The starting design was a 116-residue nanobody set against N-acetylglucosamine-6-phosphate deacetylase from Gammaproteobacteria. Every complex described here was modelled, so the binding outcomes are predictions rather than measurements.

Target sequence: MKYLKAPTICELETLLDSAGGSLLRVAVAPEAEGAMNAIDWLVSRGIKPSVAHTAATYEQASRAFSHGADCGVHLYNGMTGLHHREPGCCGAVLYHSVLAELIADGIHVHPVMMQLAYRMKGYQQIALITDCMRAGGLADGDYTLGAQTVTVTNGQAKTADGSLAGSTCSLDSALRNMVQLAHIPEWEAVQMASAIPAE

Starting design: EVQLVESGGGLVQAGGSLGLSCSASGLTVSRARNGWYRQAPGKQREFVARIDQNGEIWYADTVKGRFTISRDNAKNTVYLQMNSLKPEDTAVYYCSSSRIGRATYWGQGTLVTVSS

The two are predicted to dock like this:
């Protein structure tokens, strides 16, 4: 996944050319000037815009989602927090029909917050991730996480045996935390770790 | 096979109205995020309107108050009612549909020409 601050169309074309057509997702900060134009361009090219690393208000994040961004990366982390007078980017990700990527390590996200995300979005709109899968923003290709198998082609050194890329931060632990600490039904947690991310 | 087929384009005088429709097969519009985009000659494709799985609706600022997106789940069809049309609305209009995290499908487009 690639992170973009306020790219011009020329910069986006250069990025796409460098990726050799394997670019599937690009992260955009909604508050950046030109963000909506970038999102429109990415969508027209079949690239899925995501929202990450942002100080966006609820309105700004919501507008990005309306333009075609469909994922909030590492919900709760690196985004504007939920507040009753300004729901922030967290509020937008929780409220809208978009995918929420969640790092369920029990350290960066309290189990109660895992359960709250589950209650608001349901298992079909949550994908469990680890730091290793998000690193570099160049992860391309689809992930199949059913048996914790991930097929990675370029960018990230995480393959079926890619857990050796310093990735003992494990999806097994995230899954265990969702079930045991956040009290989420096991088969739904397995879907969040496998079927939902593979989509 | 997923297919999206737009219809309803044509020539209309400024201030007039036009209704577009997008008939879908191979996917269920009620379970997808459905949108309309448009592309004027020499311009990039731009967002016009979206209706999501929950029925939440969004419009580009340039069309708010003039355009209305809707859907008919029984007919598996998405609509764009365009009122108070302006020459700058002239474009090829594309419908789009995608499930969260999945490929975006596009129609072939329908031309709307607004004469002054």
């Amino acid at each position: 996944m690639k992170y973009l601050k306020a790219p011009t169309i020329c910069e986006l074309e250069t990025l796409l050319d460098s990726a050799g057509g394997s670019l599937l997702r690009v992260a955009v900060a909604p508050e950046a000037e030109g963000a909506m134009n970038a999102i429109d361009w990415l969508v027209s090219r079949g690239i899925k815009p995501s929202v990450a690393h942002t100080a966006a208000t609820y309105e700004q994040a919501s507008r990005a989602f309306s333009h075609g961004a469909d994922c909030g990366v590492h919900l709760y982390n690196g985004m504007t927090g939920l507040h009753h007078r300004e729901p922030g980017c967290c509020g937008a990700v929780l409220y809208h029909s978009v995918l929420a990527e969640l790092i369920a390590d029990g350290i960066h996200v309290h189990p109660v917050m895992m359960q709250l995300a589950y209650r608001m979005k349901g298992y079909q709109q949550i994908a469990l991730i680890t730091d290793c899968m998000r690193a570099g923003g160049l992860a391309d290709g689809d992930y199949t996480l059913g048996a914790q198998t991930v097929t990675v082609t370029n960018g990230q050194a995480k393959t079926a045996d890619g857990s050796l890329a310093g990735s003992t931060c494990s999806l097994d632990s995230a899954l265990r935390n969702m079930v045991q600490l956040a009290h989420i039904p096991e088969w739904e947690a397995v879907q969040m770790a496998s079927a939902i991310p593979a989509e | 096979e997923v297919q999206l087929v737009e219809s309803g384009g044509g020539l209309v005088q400024a201030g007039g109205s036009l209704g577009l429709s997008c008939s879908a097969s191979g996917l269920t519009v009620s379970r997808a995020r459905n949108g309309w985009y448009r592309q004027a000659p020499g311009k990039q494709r731009e967002f016009v309107a979206r209706i999501d799985q929950n029925g939440e609706i969004w419009y580009a600022d340039t069309v708010k108050g003039r355009f209305t997106i809707s859907r008919d789940n029984a007919k598996n069809t998405v609509y764009l009612q365009m009122n108070s049309l302006k020459p700058e609305d002239t474009a090829v209009y594309y419908c789009s549909s995608s499930r969260i995290g999945r490929a975006t499908y596009w129609g072939q487009g329908t031309l709307v020409t607004v004469s002054s």

Numbering runs sequentially along each chain, without an antibody scheme. The binder used both its framework and its loops. Framework residues Tyr37, Gln44, Arg45, Phe47 and Trp106 lay against the target helices carrying Val43 and Ser66. Arg33 in CDR1 hydrogen-bonded to the target backbone, CDR2 reached target Ser66, His96 and Ser97, and CDR3 met target Lys48, Asp70 and Leu99. All edits were to the binder.

## Variant 1: position 52

The edit was Asp52 to Thr in CDR2, where the aspartate had only grazed target Ser97. It was predicted to strengthen binding, and the variant became the current lead.

Threonine made equally little contact. Nearby, binder Glu56 settled against target His96, and binder Trp58 shifted from target Ser62 to Phe65, so the benefit may have been indirect.

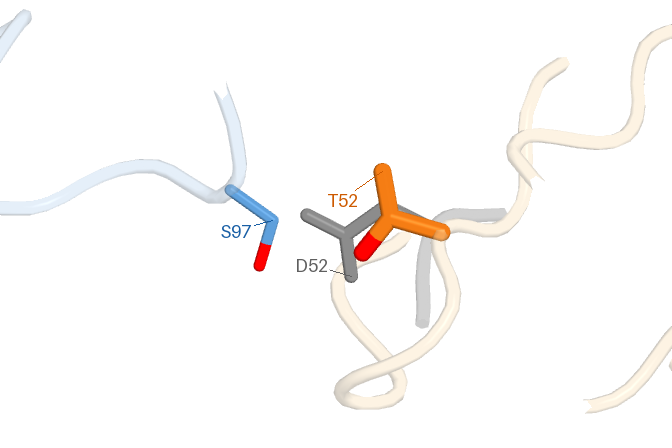
Asp52 to Thr beside target Ser97, with the old side chain gray, the new one orange and the target blue. Throughout, dashed lines are the polar contacts of just the one model drawn; the description keeps to bonds found in a majority of the models.

## Variant 2: position 56

Glu56 to Tyr replaced a CDR2 residue that rested against target His96 and hydrogen-bonded to it and to the Ser97 backbone. The result was a large predicted loss, and Glu56 stayed.

The binder could not be placed reliably, leaving no new contacts to read. A bulky, neutral ring may have suited this polar site poorly.

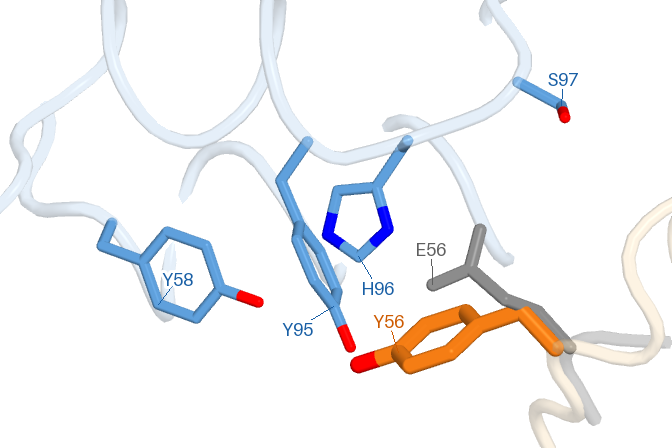
Glu56 to Tyr with target Tyr58, Tyr95, His96 and Ser97.

## Variant 3: positions 56, 98, 99 and 100

Glu56 to Tyr was combined with Ser98 to Tyr, Arg99 to Glu and Ile100 to Trp in CDR3. Glu56 had engaged target His96 and Ser97, Ser98 and Arg99 had brushed target Lys48, and Ile100 had nestled against target Val98, Leu99 and Gln125. Binding was predicted to weaken greatly, and no edit was kept.

Again, no dependable pose emerged. Tyr56 alone had done the same, so the CDR3 edits could not be judged.

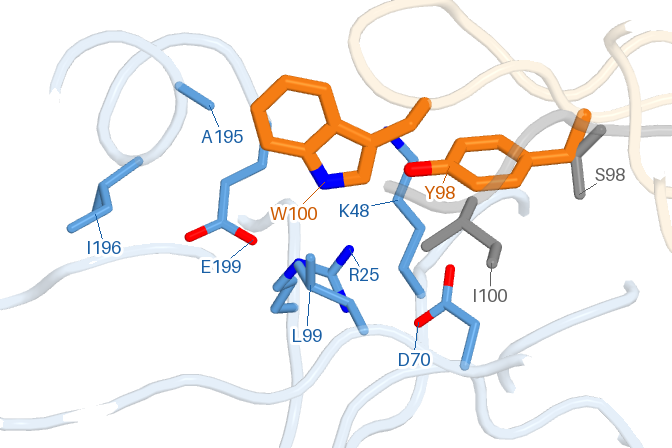
Ile100 to Trp and Ser98 to Tyr near target Lys48, Asp70 and Leu99.

## Variant 4: position 56

Glu56 to Gln kept the shape of the side chain facing target His96 and Ser97 while removing its charge. This gave a predicted loss, and the current lead stood.

Glutamine still touched and hydrogen-bonded to His96 but lacked the bond to the Ser97 backbone. Together with the larger loss for tyrosine, this suggested that both charge and shape mattered.

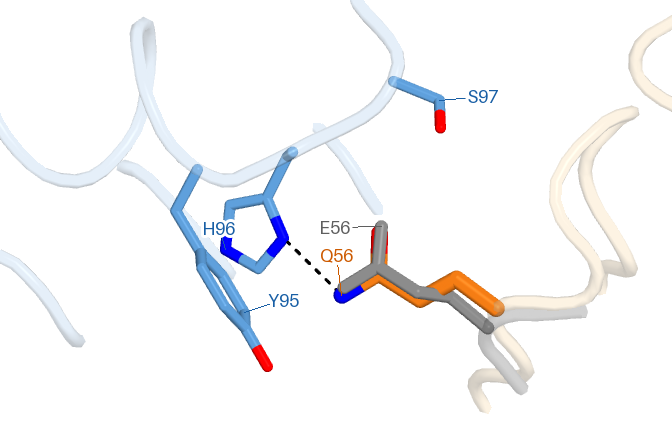
Glu56 to Gln with target Tyr95, His96 and Ser97.

## Variant 5: position 101

Gly101 to Arg added a long side chain in CDR3, where the glycine backbone had hydrogen-bonded to target Asp70. A predicted gain made this variant the current lead, carrying Thr52 and Arg101.

Arginine preserved that bond, lay against target Leu99 and Pro197, and hydrogen-bonded to the Pro197 backbone. Elsewhere, binder Gln44 met target Trp41 and the binder's Arg99 backbone bonded to target Lys48, while binder Trp58 left target Phe65. Arginine probably helped by reaching surface that glycine could not.

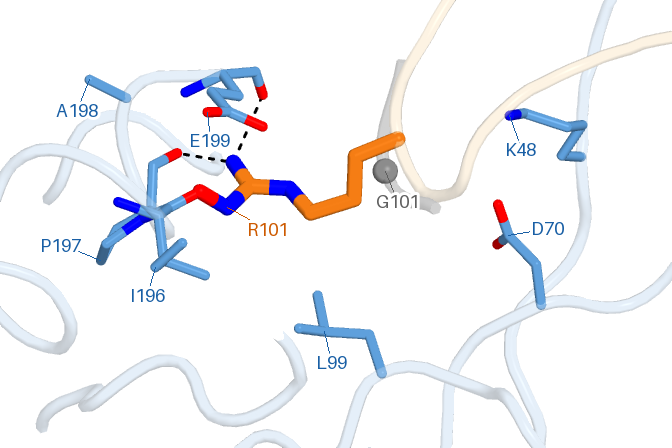
Gly101 to Arg among target Asp70, Leu99 and Pro197.

## Variant 6: positions 50, 54, 99 and 101

The edits were Arg50 to Val, Asn54 to Gln, Arg99 to His and Arg101 to Tyr. In that order, the old residues had contacted target Ser66, Ser97, Lys48 and the patch of Asp70, Leu99 and Pro197. The set was predicted to weaken binding sharply and was dropped.

Gln54 and His99 retained their predecessors' hydrogen bonds, but Val50 scarcely reached Ser66, and Tyr101 gave up Asp70 and Leu99 to sit on target Ala195 and Pro197. Binder Arg33, Phe47 and Ile100 also lost contacts with target Ala69, Asp40 and Val98, respectively. The interface seemed to loosen broadly, though no single edit could be blamed.

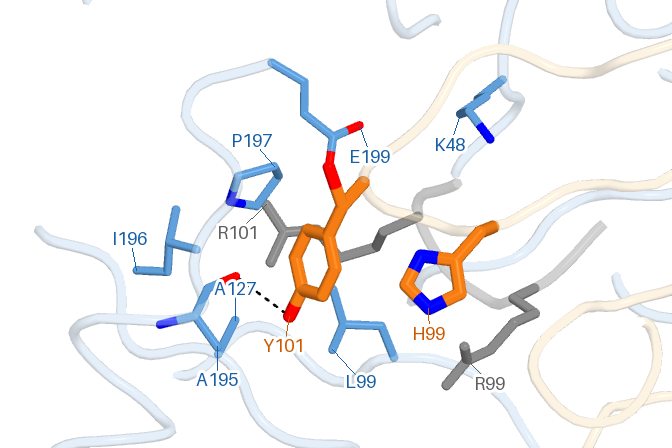
Arg101 to Tyr and Arg99 to His near target Lys48, Leu99, Ala195 and Pro197.

## Variant 7: position 58

Trp58 to Phe shrank the CDR2 ring lying on target Ser66 and His96. Predicted binding was essentially unchanged, so the current lead kept Trp58.

Phenylalanine covered the same residues, while binder Glu56 bonded to the target's Ser97 backbone and binder Ser98 leaned on target Lys48. The smaller ring apparently sufficed.

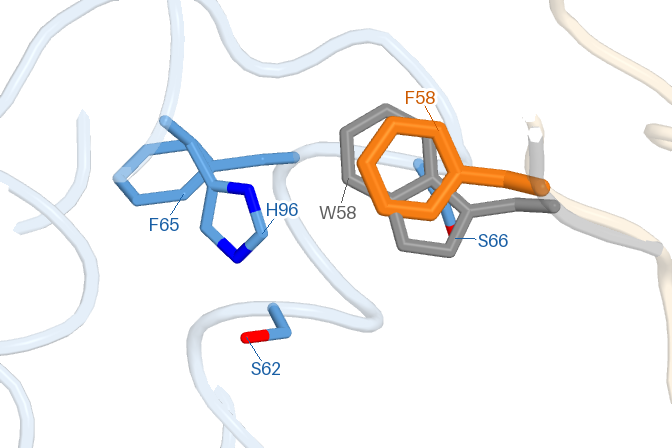
Trp58 to Phe with target Ser62, Phe65, Ser66 and His96.

## Variant 8: position 100

Ile100 to Thr put a smaller, more polar residue where isoleucine had touched target Val98, Leu99 and Gln125. The edit was predicted to weaken binding and was not kept.

Threonine reached only Leu99, probably leaving this largely hydrophobic patch underfilled.

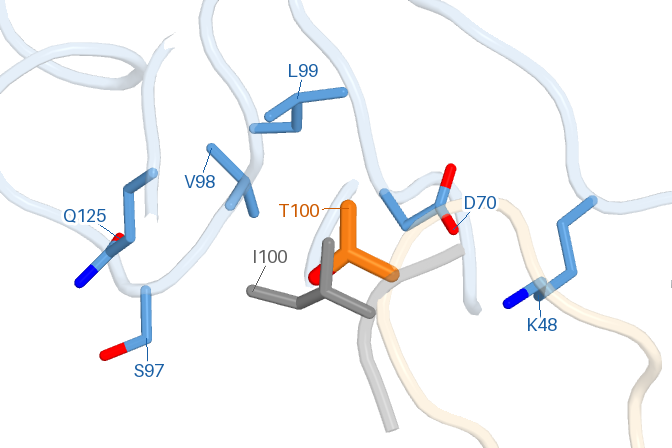
Ile100 to Thr facing target Val98, Leu99 and Gln125.

## Variant 9: positions 56, 101, 103 and 104

This variant joined Glu56 to Arg, Arg101 to Gly, Ala103 to Arg and Thr104 to Val. Glu56 had held target His96, and Arg101 target Asp70, Leu99 and Pro197. Ala103 had no lasting contact, and Thr104 only skimmed target Lys48. A large predicted loss left the current lead in place.

Arg56 touched and hydrogen-bonded to target Tyr95 and His96. Gly101 made only backbone bonds, to Lys48 and Asp70, and binder Arg99 lost its bond to Lys48. Arg103 and Val104 made little or no contact. Reversing the charge at 56 and removing the side chain at 101 were plausible causes, given the earlier single edits.

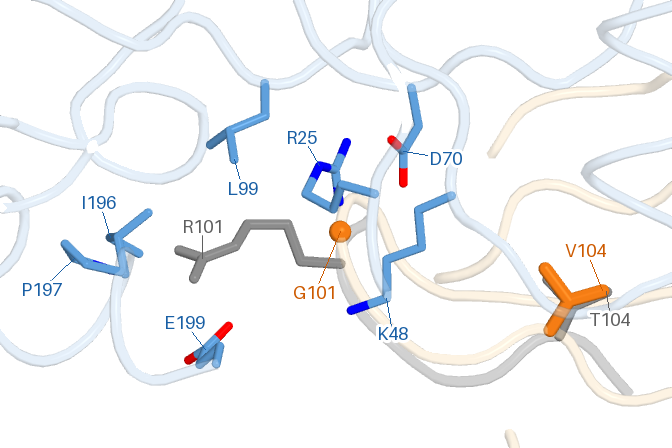
Arg101 to Gly and Thr104 to Val near target Lys48, Asp70, Leu99 and Pro197.

## Variant 10: positions 34, 54, 58 and 104

The edits were Asn34 to Asp, Asn54 to Arg, Trp58 to Phe and Thr104 to Val. Asn34 in CDR1 had no regular target partner, Asn54 hydrogen-bonded to target Ser97, Trp58 lay on target Ser66 and His96, and Thr104 grazed target Lys48. Together they were predicted to strengthen binding, and all four entered the current lead.

Arg54 rested on Ser97 and bonded to the backbone of target Tyr95, while Val104 fitted against target Gly46 and Lys48. Phe58 kept the ring's contacts, and Asp34 remained without a partner. Binder Glu56 and Ser98 gained the contacts seen with Phe58 alone, and binder Trp106 reached target Ser44. Since Phe58 alone had been neutral, Arg54 and Val104 were plausible contributors, but neither was tested separately.

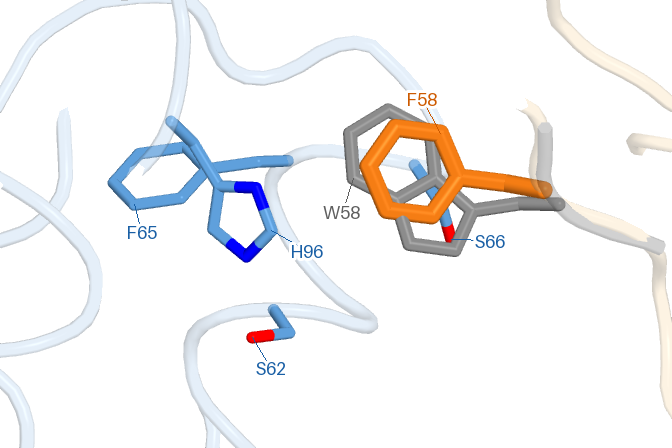
Trp58 to Phe beside target Ser62, Phe65, Ser66 and His96.

## Variant 11: positions 33, 58, 99 and 102

Arg33 to Asn came with Phe58 to Leu, Arg99 to Tyr and Arg102 to Tyr. Arg33 had hydrogen-bonded to the backbones of target Phe65, Ala69 and Ser97, Phe58 had covered target Ser66 and His96, and the other arginines had bonded to target Lys48 through their own backbones. The predicted loss was large, and the edits were discarded.

The pose was too uncertain to interpret. Asparagine was probably too short to bridge the loops and helix as Arg33 had, although any of the edits could have contributed.

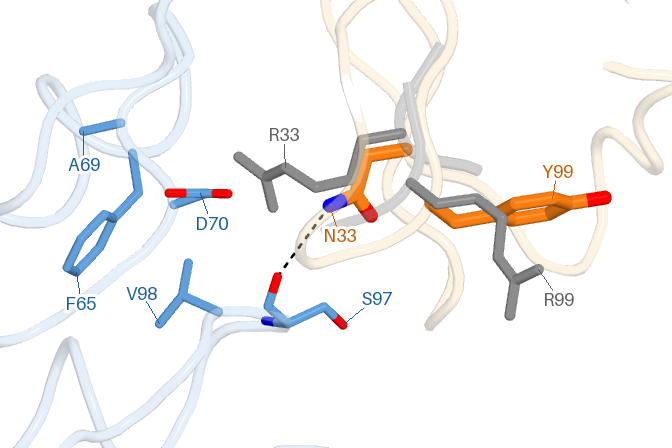
Arg33 to Asn and Arg99 to Tyr with target Phe65, Ala69, Asp70 and Ser97.

## Variant 12: position 50

Arg50 to Leu changed a CDR2 residue that hydrogen-bonded to the backbone of target Ser66. Binding was predicted to weaken, so Arg50 was retained.

Leucine still touched Ser66, but its side chain could not donate a hydrogen bond. Valine had lacked that bond too, suggesting that nonpolar contact was an inadequate substitute.

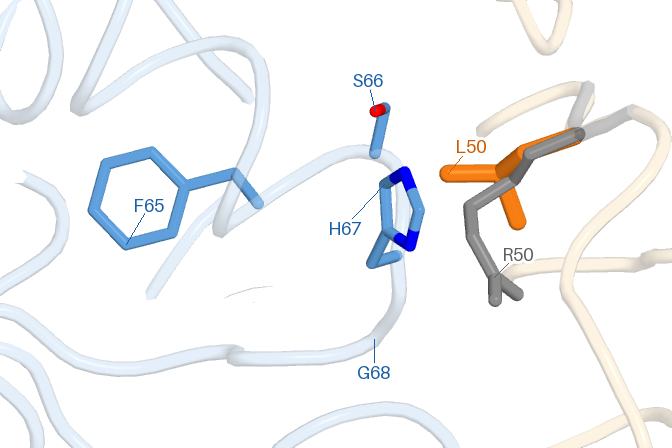
Arg50 to Leu with target Phe65, Ser66, His67 and Gly68.

## Variant 13: position 58

Phe58 to Arg exchanged the ring on target Ser66 and His96 for a flexible, charged chain. It brought a large predicted loss, and Phe58 stayed.

No trustworthy placement was found. Because tryptophan and phenylalanine had performed alike, the site probably favored an uncharged aromatic face.

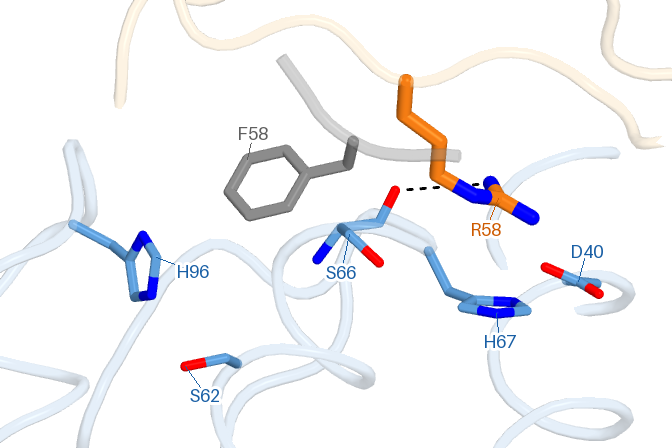
Phe58 to Arg near target Ser62, Ser66, His67 and His96.

## Variant 14: position 100

Ile100 to Leu moved the branch point of the side chain touching target Val98, Leu99 and Gln125. Predicted binding held about level, and the current lead kept Ile100.

Leucine maintained those contacts and added target Asp70, while binder Glu56 gained a hydrogen bond to target Ser97. Set beside the threonine result, this implied that hydrophobic bulk mattered more than exact shape.

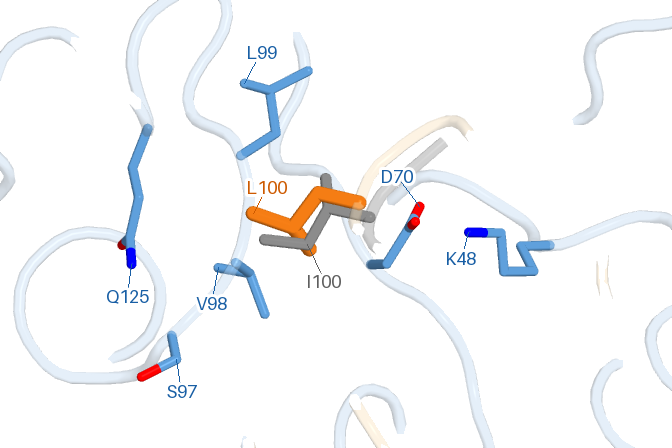
Ile100 to Leu with target Asp70, Val98, Leu99 and Gln125.

## Variant 15: position 101

Arg101 to Lys swapped one positive side chain for another. In the current lead, the arginine touched target Leu99, bonded through its backbone to target Asp70, and formed a salt bridge with target Glu101 near the like charge of target Arg25. There was no clear predicted gain or loss, and Arg101 remained.

Lysine reproduced all these interactions, suggesting that either long, positive side chain could serve.

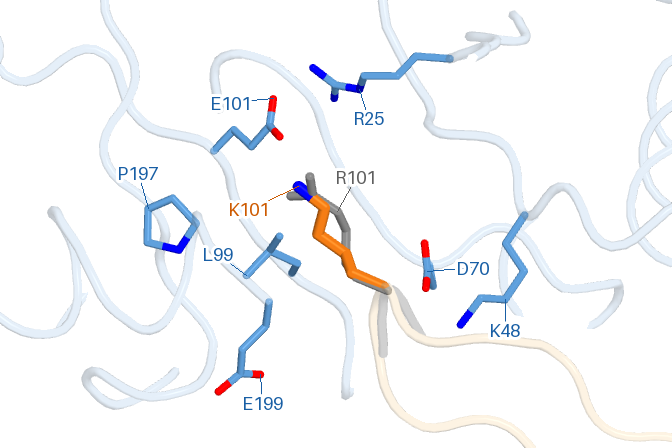
Arg101 to Lys with target Arg25, Asp70, Leu99 and Glu101.

## The final design and what the target favored

Variant 10 was the best overall, with a confidently modelled interface and a large predicted gain over the start. It carried Asn34 to Asp, Asp52 to Thr, Asn54 to Arg, Trp58 to Phe, Gly101 to Arg and Thr104 to Val.

Final design: EVQLVESGGGLVQAGGSLGLSCSASGLTVSRARDGWYRQAPGKQREFVARITQRGEIFYADTVKGRFTISRDNAKNTVYLQMNSLKPEDTAVYYCSSSRIRRAVYWGQGTLVTVSS

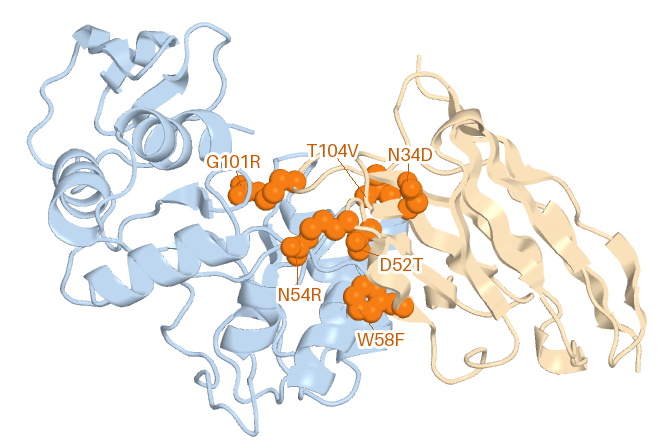
The final complex, with the target pale blue, the binder pale orange and side chains that differ from the start as orange spheres.

In CDR2, the predictions favored glutamate at 56 against target His96, an aromatic ring at 58 over target Ser66 and His96, and arginine at 50 to bond with the Ser66 backbone. Threonine was preferred to aspartate at 52 despite little direct contact. In CDR3, they favored isoleucine or leucine at 100 on target Val98 and Leu99, and arginine or lysine at 101 near target Asp70 and Glu101.

Binder Asp34, Arg54 and Val104 were supported only as a group. Binder Arg33 and the framework contacts also carried the modelled interface, but Arg33 was never edited alone and those framework positions were untested. The predictions argued against removing the negative charge at 56, placing a nonpolar residue at 50, putting arginine at 58, or using a small polar side chain at 100.